The binder covers a mostly helical patch on an acyl carrier protein from Streptomyces, where exposed leucine and valine side chains lie among glutamates and other polar residues. It is a 78-residue minibinder that meets this surface with its first and third helices.

Target: MSDTTRSADLRDVMGQVLGVDASELADDFGPNQVATWTSLKHLELVVSLEEVYGVSLTQQDVRAMRSVAAVREILAGHGVTA

Starting binder: PSFDDRMFKLRQIVRGLINIKKRGPSKKALKKLLRELHEFWKEFKEFSSEEDEEEFREEIKEIKEELSEEIEKLIKQQ

Predicted complex (target, then binder):
Amino acid sequence: MSDTTRSADLRDVMGQVLGVDASELADDFGPNQVATWTSLKHLELVVSLEEVYGVSLTQQDVRAMRSVAAVREILAGHGVTA
Amino acid sequence: PSFDDRMFKLRQIVRGLINIKKRGPSKKALKKLLRELHEFWKEFKEFSSEEDEEEFREEIKEIKEELSEEIEKLIKQQ
Repeated sequence: MSDTTRSADLRDVMGQVLGVDASELADDFGPNQVATWTSLKHLELVVSLEEVYGVSLTQQDVRAMRSVAAVREILAGHGVTA
Repeated sequence: PSFDDRMFKLRQIVRGLINIKKRGPSKKALKKLLRELHEFWKEFKEFSSEEDEEEFREEIKEIKEELSEEIEKLIKQQ
């Protein structure tokens, strides 16, 4: 396993914020599949991701975060492998 | 102020709430945050325009309402 810095697993971070088990967070998991992913929770997730991974997300990034896969891709664009 | 500037302000308010909860909420800090949220909403409504943003305005209204309720609940608990 090769990491430059040991990062928290994305599914663990998202599960804690969204109140779901990380094992339920498949790559296509998005706001349409769980009632707890409200608009407010979405912003809480953004803030939590910025804190955990040390990134600054744009509003365009925020709007594009519609699945676990999308979140992972956006973080990769910021140099974070999660 | 641009749409992005207003959205950045909302995220800072959410960040403020998260930080207040981590540090131990105080009525003074929560009331300050609620005032910032009310000022955000006044400005958001005043500078909102364009029909192509209507769905986002409803989403932001929902966020503002949920956030207001949470802050008010925490104030009552202090």

Every structure here is a model, and every verdict on binding is computed, not measured. Each mutant is built on the baseline, the best design so far, and compared with it. Residues belong to the binder unless marked as the target's.

## Mutant 1: positions 66 and 67

Asparagine in place of Glu66, with threonine in place of Leu67, is predicted to be deleterious. Both original helix 3 residues rest against the target's Leu40. Asn66 still does, but Thr67 only grazes it, and Ile63 loses hold of it too. Although Val14 picks up that leucine, thinner nonpolar cover from helix 3 may explain the drop.

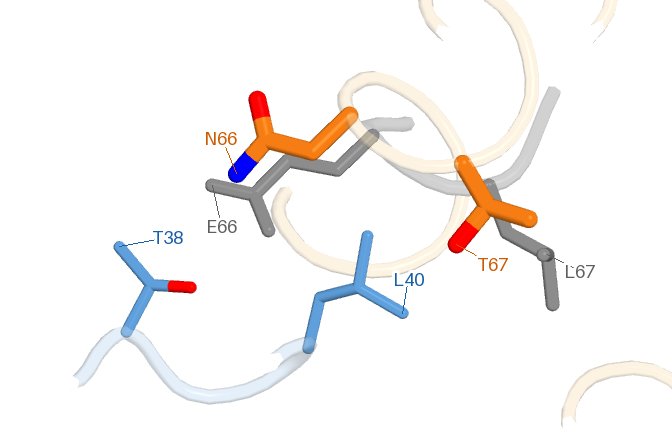
Asparagine at 66 and threonine at 67 near the target's Thr38 and Leu40, with old side chains gray, new ones orange and target residues blue. Throughout, dashed lines are the polar contacts of just the one model drawn; the description keeps to bonds found in a majority of the models.

## Mutant 2: positions 11 and 56

With valine in place of Arg11 and tryptophan in place of Phe56, computed binding goes down. Arg11, on helix 1, forms a salt bridge with the target's Glu50 and a hydrogen bond to the backbone of target Leu57, and valine can make neither. On helix 3, Trp56 only brushes target Arg63, where Phe56 sits firmly. Either swap could be responsible.

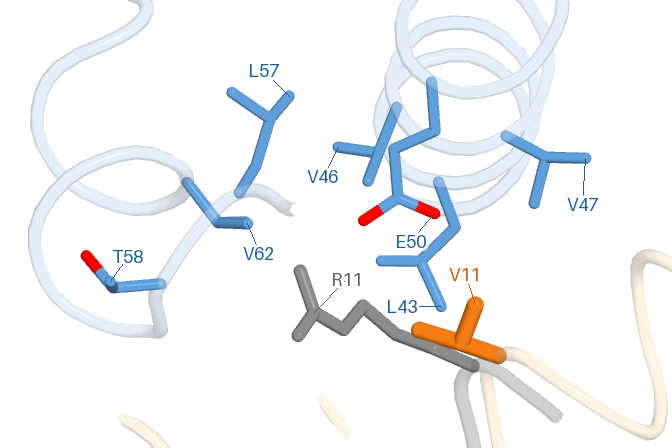
Valine at 11, with target residues including Val47, Glu50 and Leu57.

## Mutant 3: positions 7 and 14

Leucine in place of Met7 and phenylalanine in place of Val14 are together predicted to be strongly deleterious. No reliable bound arrangement emerges, so there are no new contacts to read. In the baseline, Met7 just reaches the target's Gln59, while Val14 nestles against target Leu43 and Glu44. A ring may be too bulky for that spot.

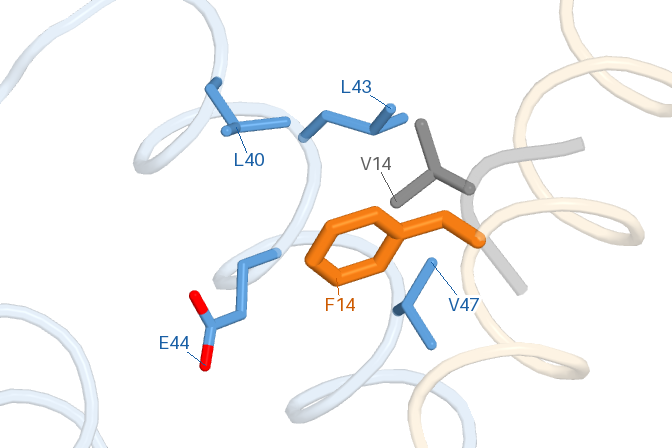
Phenylalanine at 14, with the target's Leu40, Leu43, Glu44 and Val47.

## Mutant 4: positions 10, 14 and 67

This mutant has arginine in place of Leu10, alanine in place of Val14 and glutamine in place of Leu67, and computed binding goes down sharply. Again the binder cannot be placed with confidence. The original residues cover the target's Leu43 and Leu40, so making them charged, smaller or polar plausibly undermines the hydrophobic center of the interface.

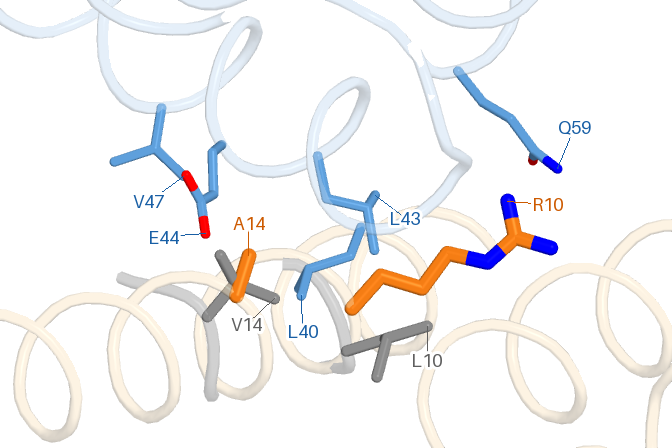
Alanine at 14 and arginine at 10, with target residues including Leu40 and Leu43.

## Mutant 5: positions 15 and 66

Phenylalanine in place of Arg15, plus tryptophan in place of Glu66, sends computed binding far down. Phe15 keeps the contact with the target's Val47 but gives up the salt bridges to target Glu50 and Glu51. Trp66 leaves target Leu40, and Ile63 comes away from target Ser39 and Leu43. Both helices lose contacts, so the blame cannot be assigned to one swap.

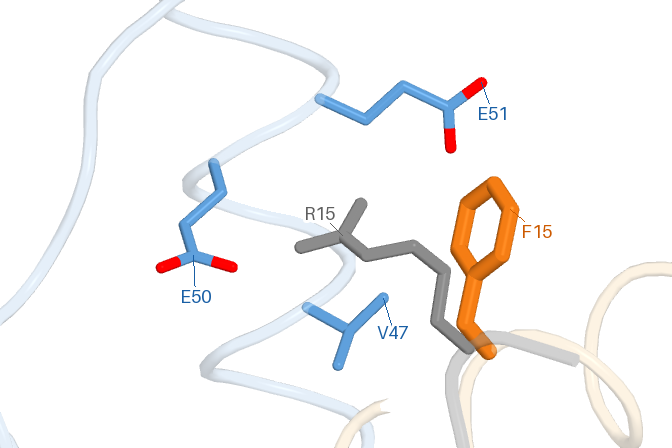
Phenylalanine at 15, with the target's Val47, Glu50 and Glu51.

## Mutant 6: positions 8, 21 and 62

Asparagine in place of Phe8, arginine in place of Lys21 and lysine in place of Glu62 are jointly predicted to be beneficial. None of the old residues engages the target consistently. Arg21 now forms a salt bridge with the target's Glu44, despite the like charge of target Lys41 nearby. Asn8 stays clear, and Lys62 skims target Ser39.

Glu66 also gains a hydrogen bond to the backbone of target Leu40, while Glu59 lets go of target Ser39. The new salt bridge is a plausible source of the gain, though it is not isolated. All three swaps enter the baseline.

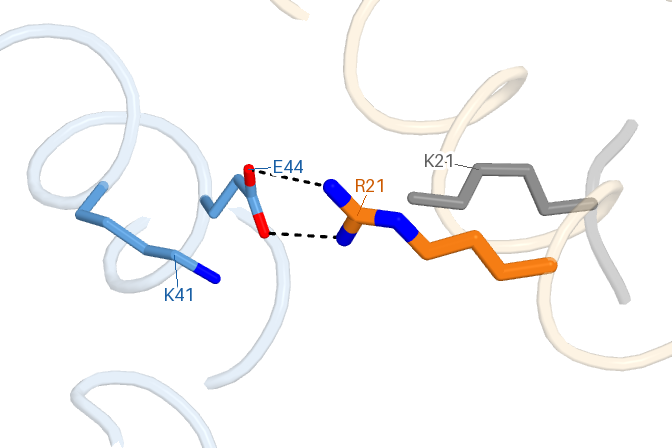
Arginine at 21, with the target's Lys41 and Glu44.

## Mutant 7: positions 14 and 66

Computed binding goes down with isoleucine in place of Val14 and lysine in place of Glu66. Ile14 extends its reach to the target's Leu40. Lys66 still lies against that leucine, but loses the hydrogen bonds to its backbone and to target Thr38, since lysine cannot accept them as a carboxylate does. Arg21's salt bridge also disappears. These polar losses seem to outweigh the added packing.

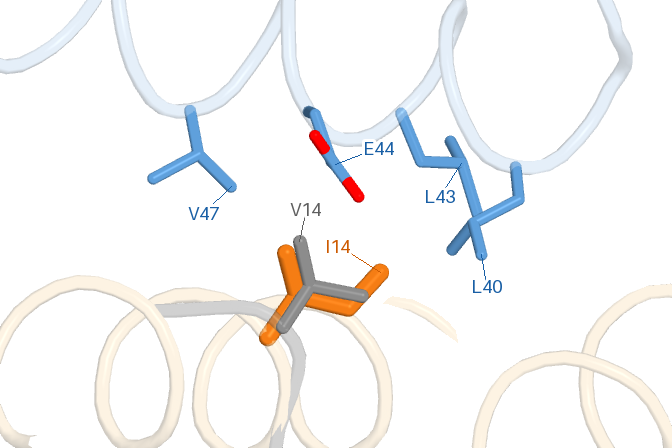
Isoleucine at 14, with the target's Leu40, Leu43, Glu44 and Val47.

## Mutant 8: positions 28 and 65

Arginine in place of Lys28 and arginine in place of Glu65 are predicted to be neutral. Neither position, on helices 2 and 3 respectively, has a lasting contact with the target before or after. The baseline stays.

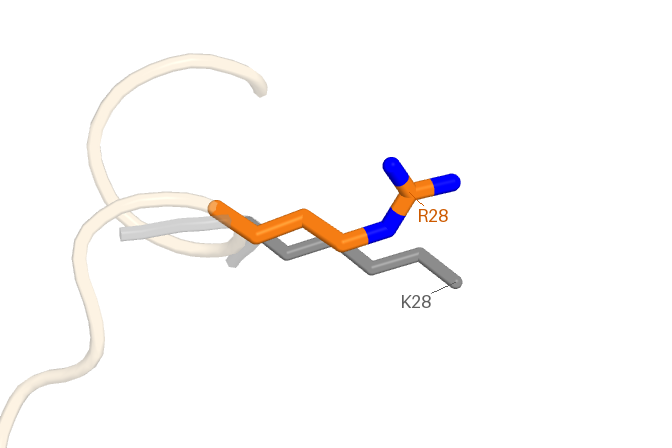
Arginine at 28, with no target residue near enough to draw.

## Mutant 9: positions 9 and 11

Glutamine in place of Lys9, paired with leucine in place of Arg11, is predicted to be deleterious. Position 9 is off the interface either way. Leu11 keeps arginine's contact with the target's Leu43 but drops its bonds to target Glu50 and Leu57, and Phe56 slips off target Arg63. The likely problem is that nothing replaces those interactions.

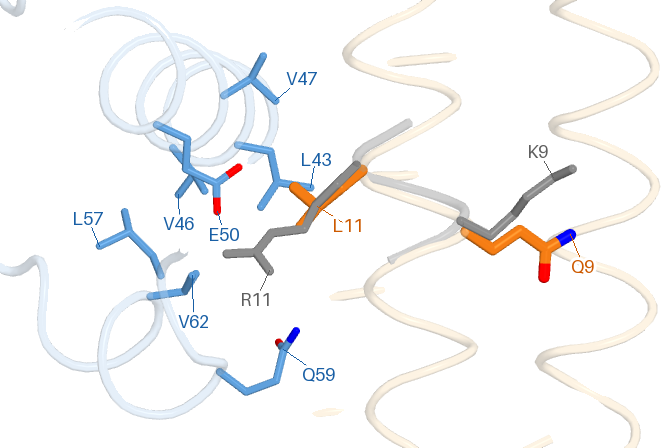
Leucine at 11 and glutamine at 9, with target residues including Leu43, Glu50 and Leu57.

## Mutant 10: positions 7, 63 and 66

With serine in place of Met7, glutamine in place of Ile63 and leucine in place of Glu66, computed binding goes down. Ser7 hardly reaches the target's Gln59, which methionine covers. Gln63 keeps target Leu43 but loses target Ser39, and Leu66 moves to that serine without glutamate's hydrogen bonds. Leu10 also leaves target Leu43. New contacts from Asp4 and Arg11 apparently do not compensate.

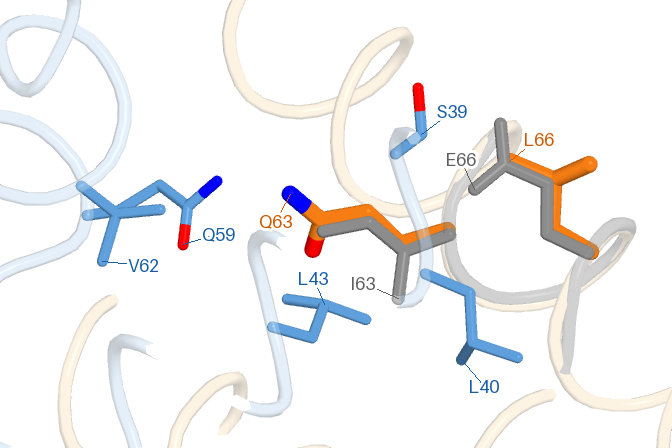
Leucine at 66 and glutamine at 63, with the old binder laid onto the new pose, near the target's Ser39, Leu40 and Leu43.

## Mutant 11: positions 18, 66 and 67

The combination of leucine in place of Ile18, aspartate in place of Glu66 and serine in place of Leu67 is predicted to be deleterious. Leu18 touches the target's Glu44 and Val47 just as isoleucine does. Asp66 keeps the charge but loses the hydrogen bonds, perhaps because it is too short, and Ser67 makes only faint contact with target Leu40. That points toward helix 3.

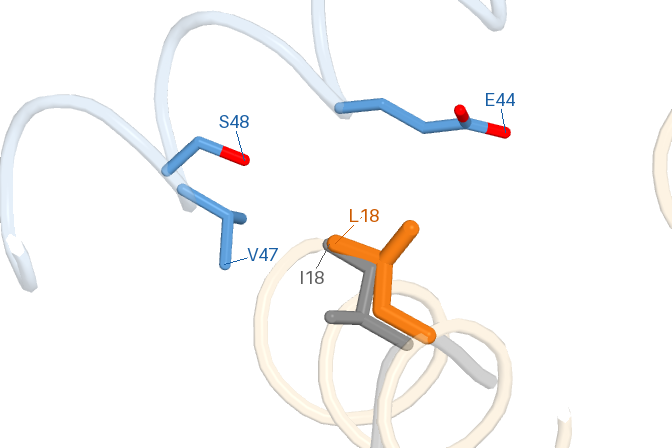
Leucine at 18, with the target's Glu44, Val47 and Ser48.

## Mutant 12: positions 11 and 18

Given threonine in place of Arg11 and valine in place of Ile18, computed binding goes up. Thr11 surrenders arginine's bonds and only lightly touches the target's Leu43, Val46, Val47 and Gln59. Val18 keeps target Val47 but no longer meets target Glu44, and Phe56 leaves target Arg63.

The gains lie earlier on helix 1: Asp4 forms a salt bridge with target Arg63 and leans on target Gln59, to which Asn8 now hydrogen-bonds. The smaller pair may let the helix settle differently. Valine at 11 brings no such bonds in mutant 2, so size there is probably not the whole story. Both swaps are carried forward.

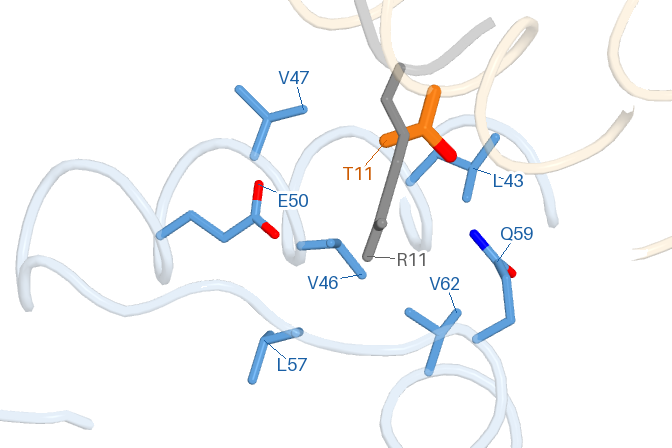
Threonine at 11, with target residues including Leu43, Val46, Val47 and Gln59.

## Mutant 13: positions 8, 11 and 22

Aspartate in place of Asn8, alanine in place of Thr11 and arginine in place of Lys22 are predicted to be severely deleterious as a set. The model finds no dependable binding position. In the baseline, Asn8 hydrogen-bonds to the target's Gln59 and Lys22 pairs with target Glu51. Aspartate lacks asparagine's donor group and alanine removes threonine's light contacts, either of which might unseat helix 1.

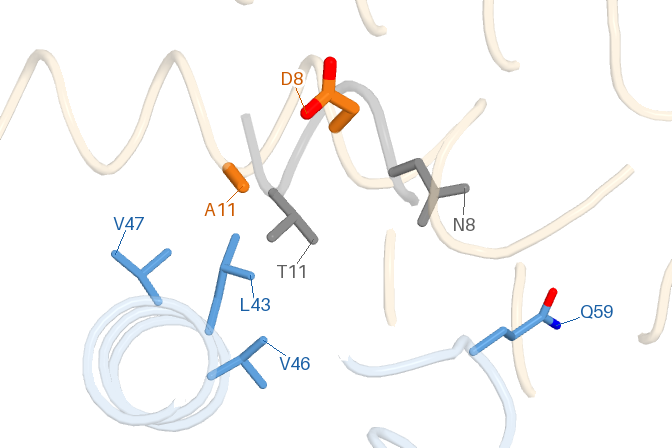
Alanine at 11 and aspartate at 8, with the target's Leu43, Val46, Val47 and Gln59.

## Mutant 14: positions 47 and 63

Lysine in place of Phe47, with threonine in place of Ile63, is predicted to be beneficial. Position 47 lies in a loop and stays off the target. Thr63 keeps the target's Ser39 while releasing target Leu43, and Glu66 gains a hydrogen bond to that serine's backbone. A compact polar residue may suit this edge, though the loop swap could also contribute. Both join the baseline.

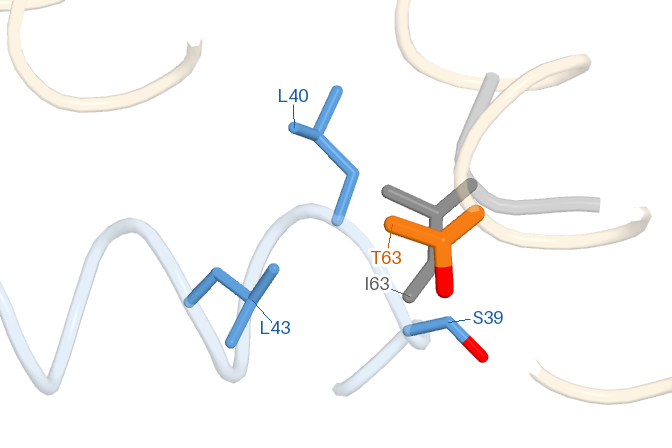
Threonine at 63, with the target's Ser39, Leu40 and Leu43.

## Mutant 15: positions 22 and 64

Arginine in place of Lys22 and isoleucine in place of Lys64 leave computed binding about level. Arg22 loses the salt bridge to the target's Glu51, but Arg15 takes it up, and Thr11 gains a hydrogen bond to target Gln59. Position 64 remains uninvolved. The baseline is unchanged, and the result suggests that positions 8 and 11 matter more in mutant 13.

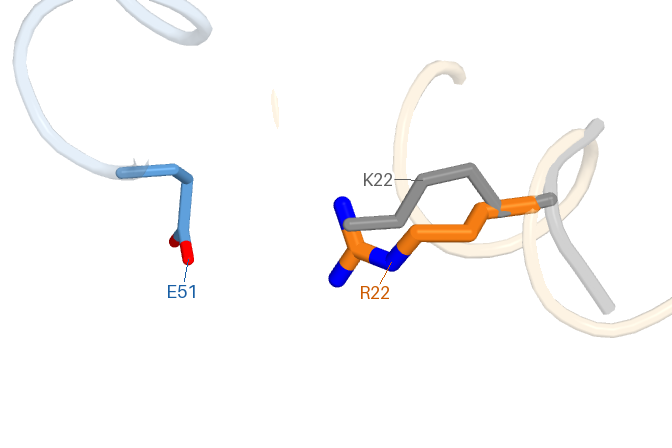
Arginine at 22, with the target's Glu51.

## Mutant 16: positions 21 and 62

For leucine in place of Arg21 and leucine in place of Lys62, computed binding goes down. Neither leucine engages the target. Lys62 has only a glancing contact with the target's Ser39 to lose, so Arg21's salt bridge to target Glu44 is probably the greater cost.

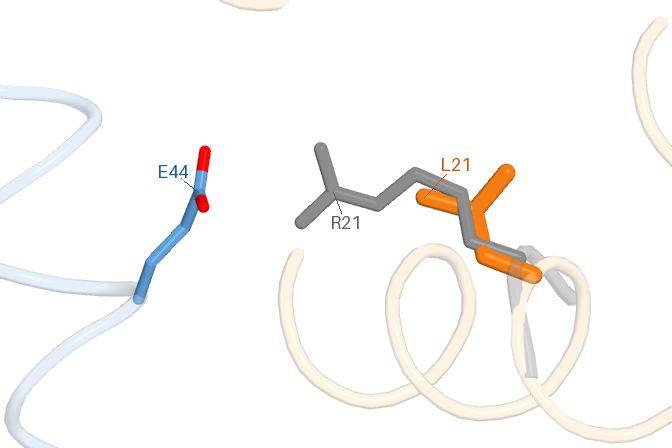
Leucine at 21, with the target's Glu44.

## What the predictions favor

The best design is mutant 14, which is predicted to bind far better than the start, with a confidently modelled interface. It carries Asn8, Thr11, Val18, Arg21, Lys47, Lys62 and Thr63.

Final binder: PSFDDRMNKLTQIVRGLVNIRKRGPSKKALKKLLRELHEFWKEFKEKSSEEDEEEFREEIKKTKEELSEEIEKLIKQQ

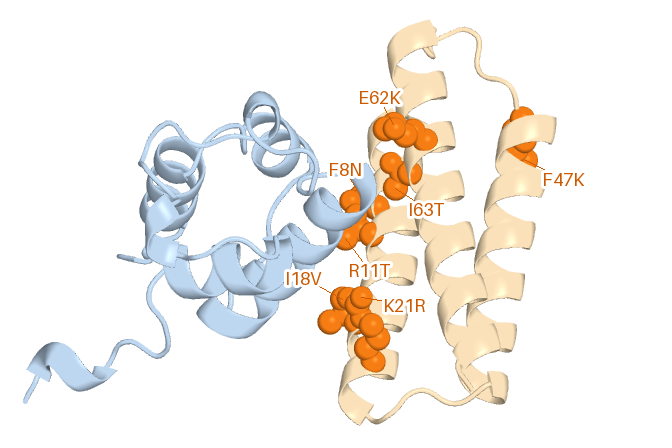
The final complex, with the target pale blue, the binder pale orange and side chains that differ from the start as orange spheres.

Because the swaps come in groups, preferences at single positions are inferences. The predictions favor aliphatic cover over the target's Leu40, Leu43 and Val47, supplied by Met7, Leu10, Val14, Val18 and Leu67. Around it they favor matched charges: Arg15, Arg21 and Lys22 face the target's Glu50, Glu44 and Glu51 respectively, and Asp4 faces target Arg63.

The polar edges appear to suit Asn8 at target Gln59, threonines at 11 and 63, and a glutamate at 66 that reaches the backbone of target Ser39 and Leu40. The predictions argue against replacing Val14 or Glu66, putting polar residues at 10 or 67, and trading the arginines at 15 or 21 for hydrophobic side chains.